Researcher: An aspartate on a helix, ringed by nanobody side chains, marks this site on a Streptomyces SMI1/KNR4 family protein.

The target is: MTVLAEITALLGEPRFHWSDPEPWRALEAELGVRFPADYRAFVDAYGPVLVNDQLWFGHPGAQHGDLGRAIKADIEAWADVPEELAPPHPVGSAPGELLPWGSGSSGETVFFRIPATEGGDWRVGVVEHDEGTYEEHDMTFGAWMLAYLQGRDVTVCSRNFAPDGPFYRSIG

The starting nanobody is: DVQLQASGGGSVQAGGSLRLSCVASQNVSRFPMMGWYRQVPGSQRERVALIVHRKTHYAGSVEGRFTISRDNAKNSIYLQMNNLKPEDSAVYYCRAAFMYLYWGQGTQVTVSS

Predicted starting complex, target first:
Amino acid sequence: MTVLAEITALLGEPRFHWSDPEPWRALEAELGVRFPADYRAFVDAYGPVLVNDQLWFGHPGAQHGDLGRAIKADIEAWADVPEELAPPHPVGSAPGELLPWGSGSSGETVFFRIPATEGGDWRVGVVEHDEGTYEEHDMTFGAWMLAYLQGRDVTVCSRNFAPDGPFYRSIG
Amino acid sequence: DVQLQASGGGSVQAGGSLRLSCVASQNVSRFPMMGWYRQVPGSQRERVALIVHRKTHYAGSVEGRFTISRDNAKNSIYLQMNNLKPEDSAVYYCRAAFMYLYWGQGTQVTVSS
């Protein structure tokens, strides 16, 4: 069973509208990255979307909820943050950097930690909303997303926002 | 989309005070980063003050004189500017980062000797 199938079992039927690969190719070319396949599959199935009224996802082809616009905005915003308030790795799209891909309604930023070497594993990192501390999880996107939907503590607590179980609302 | 409305600029003599306000169309408690920037014609915008989560940061040239604050009940951030100097004259902009970057329109501050 694919990780997307497990996510669907928890979150409900996706609004699967995206089949054109060109928005991903364009964004990947601009950033110089290849997004994890499970992340792209999730975003194509559900995005743009607000999960649990908390976790926001864009889509690279959307006019409202444009993922590329959101990523570039976060990179620009974090570039202005002085070193003493910044996460422990540079925010950007180069190897070893933190690539922002999601936002929490309480002010969290969710990143991929891009591997420093080709073929390495992409990890999920979170700057949490209170003190702005950074925590990195040795998880694929799919594993992290399942943990979030199951109410596990991955520094974005879904149970406070979804006491009756996971839900989503499409954006746009 | 978030809309930001900046206000409170004006003319003041050196040593005076002004308070800038920036009202957001959405709840400001959700914004991980908000700040004030200023720009003199022909120069790049410079960061004046930031709120990053629960922490604040100030440009060295304004530290001790300016205070940034957030009022969640009014969906606003403020910049209290005390002991103003002629070199503080600029167009001041508020900015919020939440999903995207949003800028308010500028408000002019003019400090005369």

How do they meet?

Modeller: The target's Asp80 meets the binder's Tyr37, Arg47 and Arg95, with the CDR loops spread over the nearby surface. Numbering is sequential along each chain, not by antibody convention. All structures and binding changes here are computed, and none has been checked experimentally. Each step mutates the parent, the best binder so far.

Researcher: What happens with arginine 30 to lysine, threonine 56 to methionine, tyrosine 100 to lysine and leucine 101 to phenylalanine?

Modeller: Predicted binding is greatly reduced, so the parent stays. In CDR3, Tyr100 hydrogen-bonds to the target backbone at Gly65 and Asp66 and rests against Arg69 and Ala70. Lysine gives that up and brings positive charge near Arg69, while Phe101 adds contact with the target's Ala77. Repulsion may contribute, but no mutation is isolated.

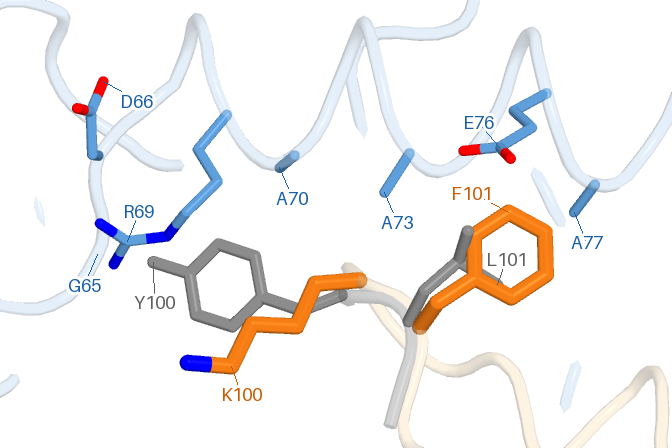
Tyrosine 100 to lysine and leucine 101 to phenylalanine, with old side chains gray, new ones orange, and target residues including Arg69 and Glu76 blue. The close-ups each come from a single predicted structure, whose polar contacts are dashed; the text counts only contacts that most of the models share.

Researcher: And arginine 30 to serine, arginine 54 to glycine, histidine 57 to aspartate and methionine 99 to proline?

Modeller: Predicted binding is essentially unchanged, and none is kept. Position 54 loses its salt bridge to the target's Asp130, while the other replacements still touch the target's Ser105, Pro82 and Trp56. Gains and losses could be cancelling.

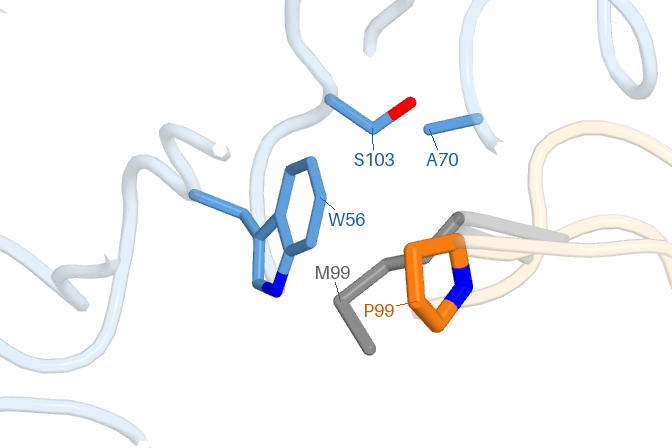
Methionine 99 to proline beside target Trp56.

Researcher: What about valine 52 to alanine, arginine 54 to serine, alanine 97 to leucine and phenylalanine 98 to glycine?

Modeller: The calculation strongly disfavors this set. Leu97 gains contact with the target's Ala77, but the smaller side chains withdraw from its Val81, Leu85, Asp130 and Ser105. The binder's Arg95 also loses its salt bridge to Asp80. Any of these losses could matter.

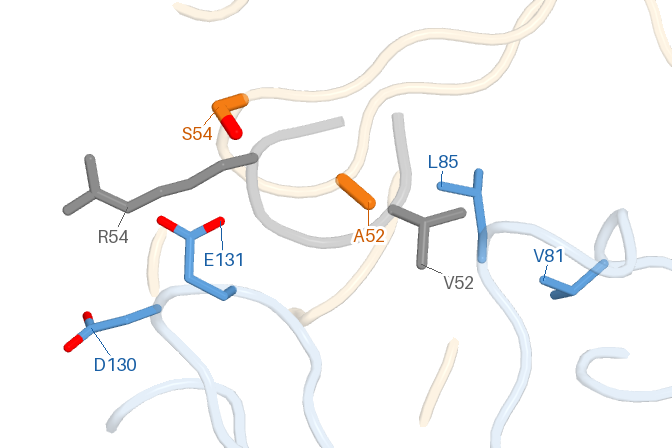
Arginine 54 to serine and valine 52 to alanine near target Val81, Leu85 and Asp130.

Researcher: Methionine 33 to threonine, histidine 53 to glutamine, alanine 97 to glycine and phenylalanine 98 to histidine?

Modeller: Predicted affinity is much lower. Met33 in CDR1 lies against the target's nonpolar Ala77, Trp78 and Val81, which the shorter threonine hardly reaches. Gln53 preserves histidine's contacts, while His98 leaves the target's Ser105. Lost hydrophobic packing is a plausible cause, though the mutations come together.

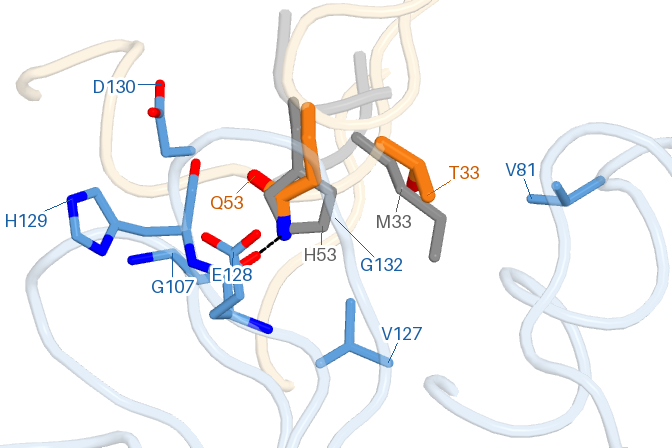
Histidine 53 to glutamine and methionine 33 to threonine with target Val81, Gly107 and Glu128.

Researcher: What does arginine 30 to serine do alone?

Modeller: It is predicted to strengthen binding and becomes the parent. Arginine simply leans on the target's Ser105, whereas serine hydrogen-bonds to that residue's backbone and touches Ser106. A short polar side chain seems to suit this loop. Elsewhere, the binder's Asp1 gains a salt bridge to the target's Arg69.

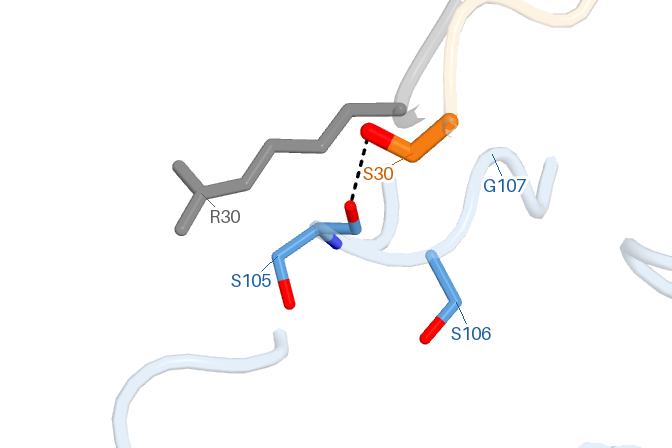
Arginine 30 to serine beside target Ser105 and Ser106.

Researcher: And valine 52 to tryptophan?

Modeller: The modelled interaction gets much weaker, so valine stays. This CDR2 valine fits against the target's Val81 and Leu85. Tryptophan reaches Trp78, Leu85 and Gly132, but the binder shifts and loses contacts with the target's Arg69, Ser106 and Asp130. The ring is probably too large for the space.

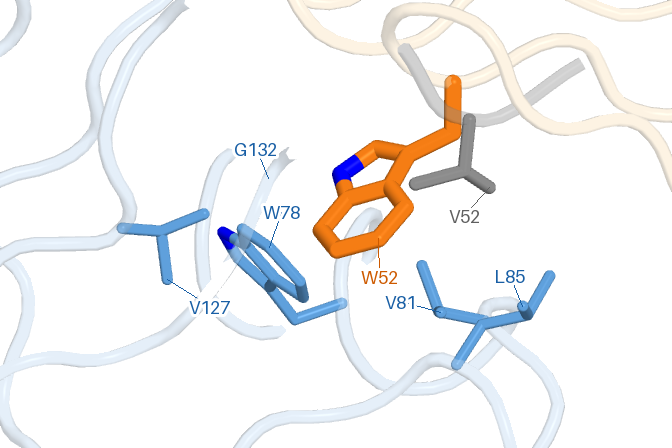
Valine 52 to tryptophan among target Trp78, Val81 and Leu85.

Researcher: How does methionine 99 to isoleucine fare?

Modeller: Predicted affinity is higher, and Ile99 joins Ser30 in the parent. Both methionine and isoleucine lie against the target's Trp56, so the contacts offer little explanation. A branched, less flexible side chain may cost less to hold in place.

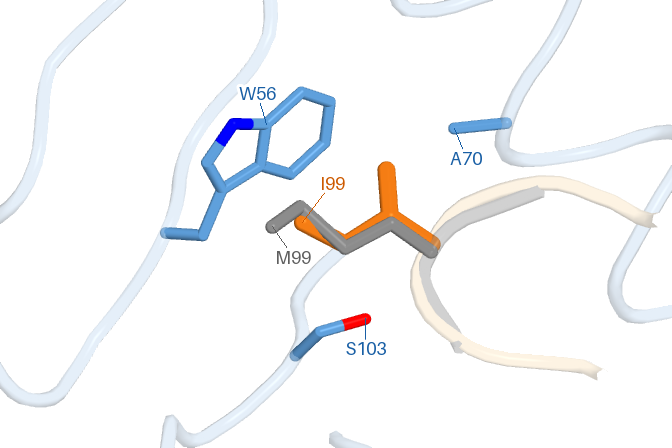
Methionine 99 to isoleucine beside target Trp56 and Ala70.

Researcher: Arginine 54 to serine by itself?

Modeller: Predicted binding is about the same, and arginine stays. The salt bridge to the target's Asp130 gives way to hydrogen bonding with that residue's backbone, suggesting that the charge is dispensable.

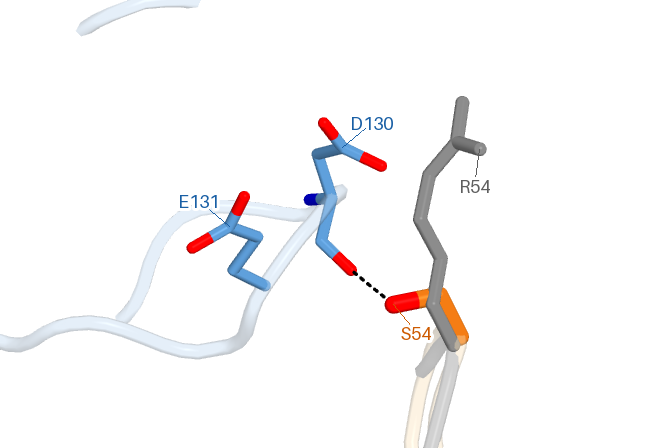
Arginine 54 to serine near target Asp130 and Glu131.

Researcher: What about phenylalanine 98 to tyrosine?

Modeller: The calculation has no clear preference, so the parent stands. Phenylalanine rests on the target's Ser105, while tyrosine only grazes Gly104 and Ser105. The added hydroxyl appears to find no useful partner.

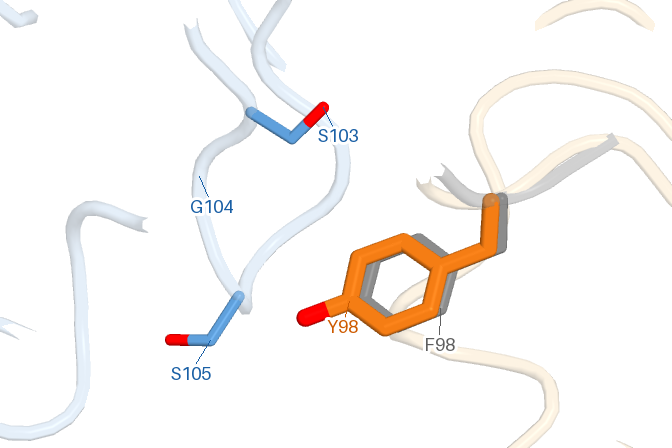
Phenylalanine 98 to tyrosine near target Gly104 and Ser105.

Researcher: And tyrosine 100 to lysine alone?

Modeller: That is predicted to weaken binding sharply. The hydrogen bond to the target's Asp66 backbone and the packing against Arg69 and Ala70 disappear, leaving a faint touch on Ala73. The binder's Asp1 also loses its salt bridge. A flexible cation is probably a poor substitute for a ring lying beside arginine.

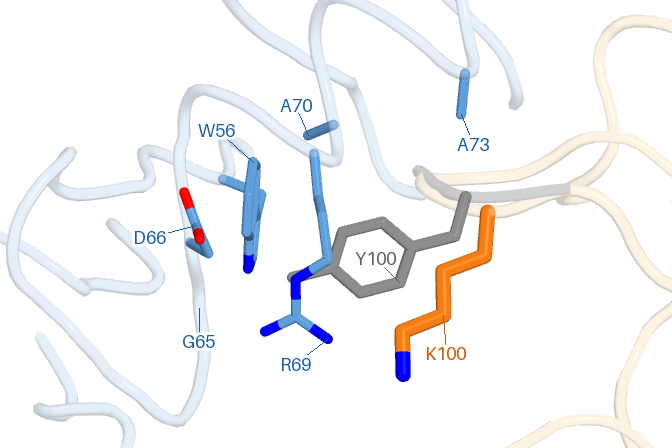
Tyrosine 100 to lysine with target Asp66, Arg69 and Ala73.

Researcher: Suppose a step combines proline 32 to glutamine, methionine 33 to phenylalanine, arginine 95 to lysine and isoleucine 99 to phenylalanine?

Modeller: Predicted binding is reduced. Gln32 adds a hydrogen bond to the target's Thr109, Phe99 spreads beyond Trp56, and positions 33 and 95 keep their partners. However, the binder's Asp1 loses its salt bridge and His53 its hydrogen bond to the target's Gly107. The cause is unclear, but broader contact need not mean a better fit.

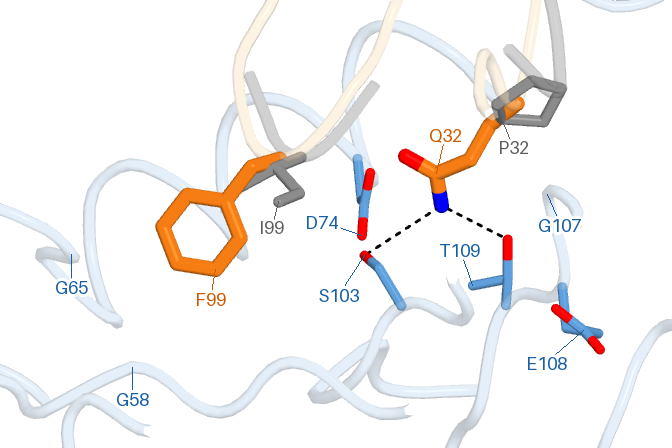
Isoleucine 99 to phenylalanine and proline 32 to glutamine near target Gly58, Gly65 and Thr109.

Researcher: Tyrosine 100 to valine?

Modeller: Predicted affinity is lower. Valine still touches the target's Arg69 but loses Ala70 and the hydrogen bond to Asp66, and the binder's Arg47 loses its salt bridge to Asp80. Together with lysine, this suggests that the position benefits from both tyrosine's broad ring and its hydrogen bonding.

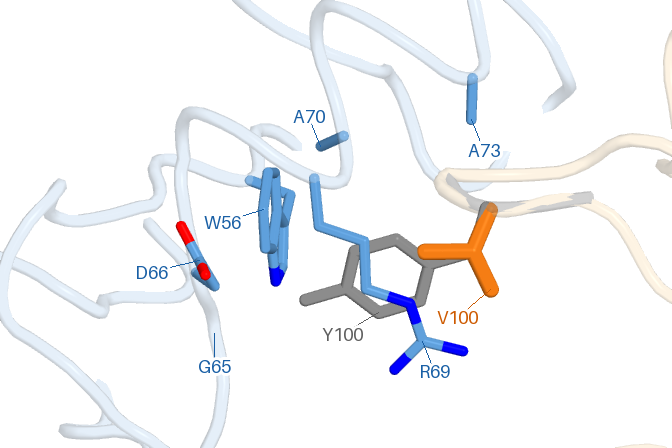
Tyrosine 100 to valine with target Asp66, Arg69 and Ala70.

Researcher: What does histidine 53 to phenylalanine do?

Modeller: It leaves predicted binding essentially unchanged and is not kept. Phenylalanine retains the target's Trp78, His129 and Gly132, adds Val127 and forfeits the hydrogen bond to Gly107. Extra packing may offset the polar loss.

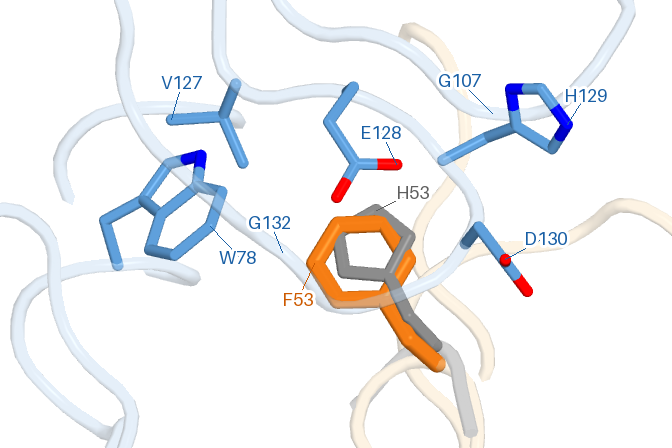
Histidine 53 to phenylalanine among target Trp78, Val127 and His129.

Researcher: And leucine 101 to glutamate?

Modeller: It is disfavored by the calculation. Leucine lies along the target helix at Ala73 and Glu76. Glutamate replaces that packing with a negative charge close to Glu76, which probably repels it.

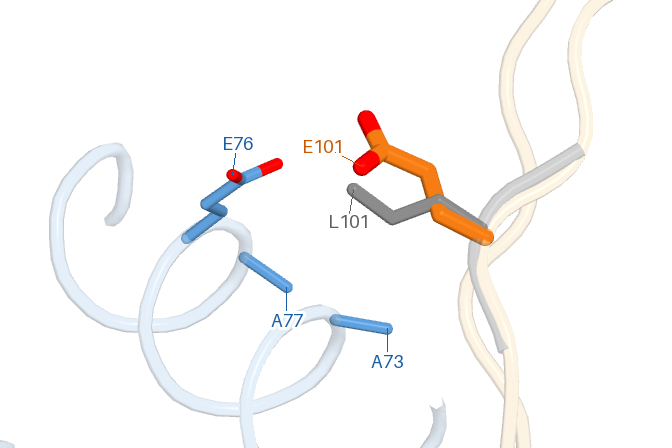
Leucine 101 to glutamate beside target Ala73 and Glu76.

Researcher: Lysine 55 to arginine?

Modeller: Predicted affinity holds about level, so lysine stays. Either long, positive side chain rests on the target's Leu85, and arginine finds no additional partner.

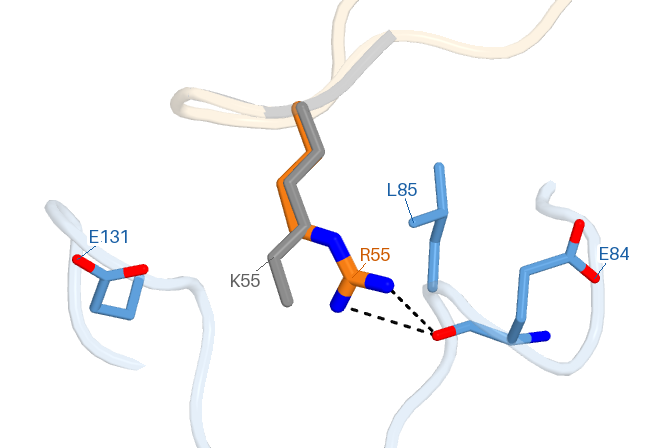
Lysine 55 to arginine near target Glu84, Leu85 and Glu131.

Researcher: How about leucine 101 to phenylalanine alone?

Modeller: The modelled interaction gets far weaker. The ring trades the target's Ala73 for Ala77. Meanwhile, the binder's Arg95 switches its salt bridge from Asp80 to Glu76, and its Met33 loses the target's Trp78. The added bulk seems to disturb the center of the interface.

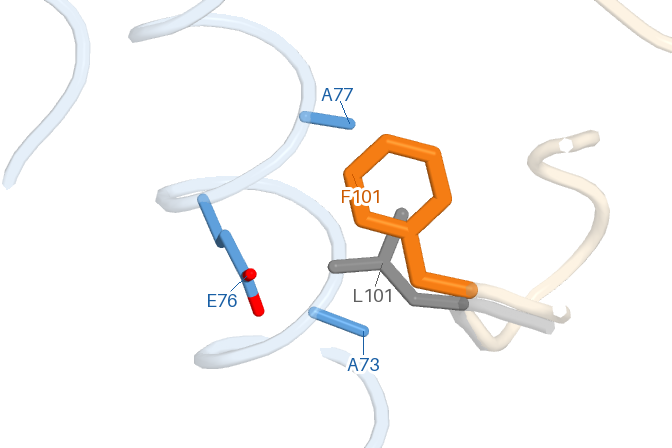
Leucine 101 to phenylalanine beside target Ala73, Glu76 and Ala77.

Researcher: What about proline 32 to lysine, arginine 54 to serine, alanine 97 to leucine and phenylalanine 98 to alanine?

Modeller: Predicted binding is improved, and all four are carried forward. Where proline touches only the target's Gly107, Lys32 also forms a salt bridge with Asp74, hydrogen-bonds to Ser103 and meets Thr109. Leu97 covers the target helix at Ala73, Asp74 and Ala77. Ser54 bonds to the backbone of the target's Asp130, and Ala98 makes little contact. Charge pairing and fuller helix coverage are plausible reasons, but neither is isolated. Leu97 also appears in an earlier, strongly disfavored set, so it is no guarantee of a gain.

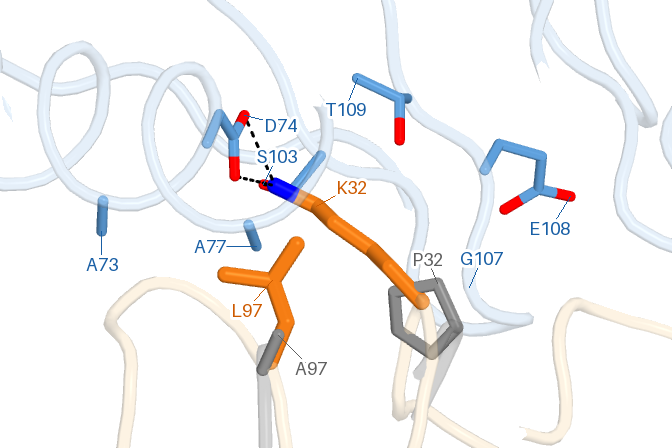
Proline 32 to lysine and alanine 97 to leucine with target Asp74, Ala77 and Ser103.

Researcher: Which design is best overall?

Modeller: The one from that step, with predicted binding far better than at the start. It carries Ser30, Lys32, Ser54, Leu97, Ala98 and Ile99, and its interface is modelled with confidence.

Its sequence is: DVQLQASGGGSVQAGGSLRLSCVASQNVSSFKMMGWYRQVPGSQRERVALIVHSKTHYAGSVEGRFTISRDNAKNSIYLQMNNLKPEDSAVYYCRALAIYLYWGQGTQVTVSS

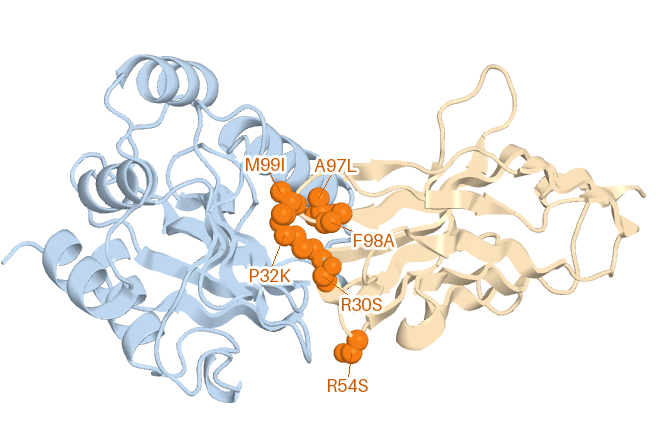
The final complex, with the target pale blue, the binder pale orange and side chains that differ from the start as orange spheres.

Researcher: What does this target want from a binder?

Modeller: The predictions favor closely sized nonpolar side chains along the target's helical surface, with polar partners for its aspartates. The binder's Tyr37, Arg47 and Arg95 surround Asp80, and its Met33 and Val52 cover the patch formed by Trp78, Val81 and Leu85. Single mutations support valine at 52, isoleucine at 99 against the target's Trp56, tyrosine at 100 beside its Arg69, and leucine at 101. They also support serine at 30, although its direct contacts do not persist in the final model. Lys32 and Leu97, both reaching the target's Asp74, are favored as part of a combination. Binder positions 53, 54, 55 and 98 tolerate the single replacements tried.

The calculations argue against bulky rings at 52 or 101, lysine or valine in place of Tyr100, and a negative charge facing the target's Glu76.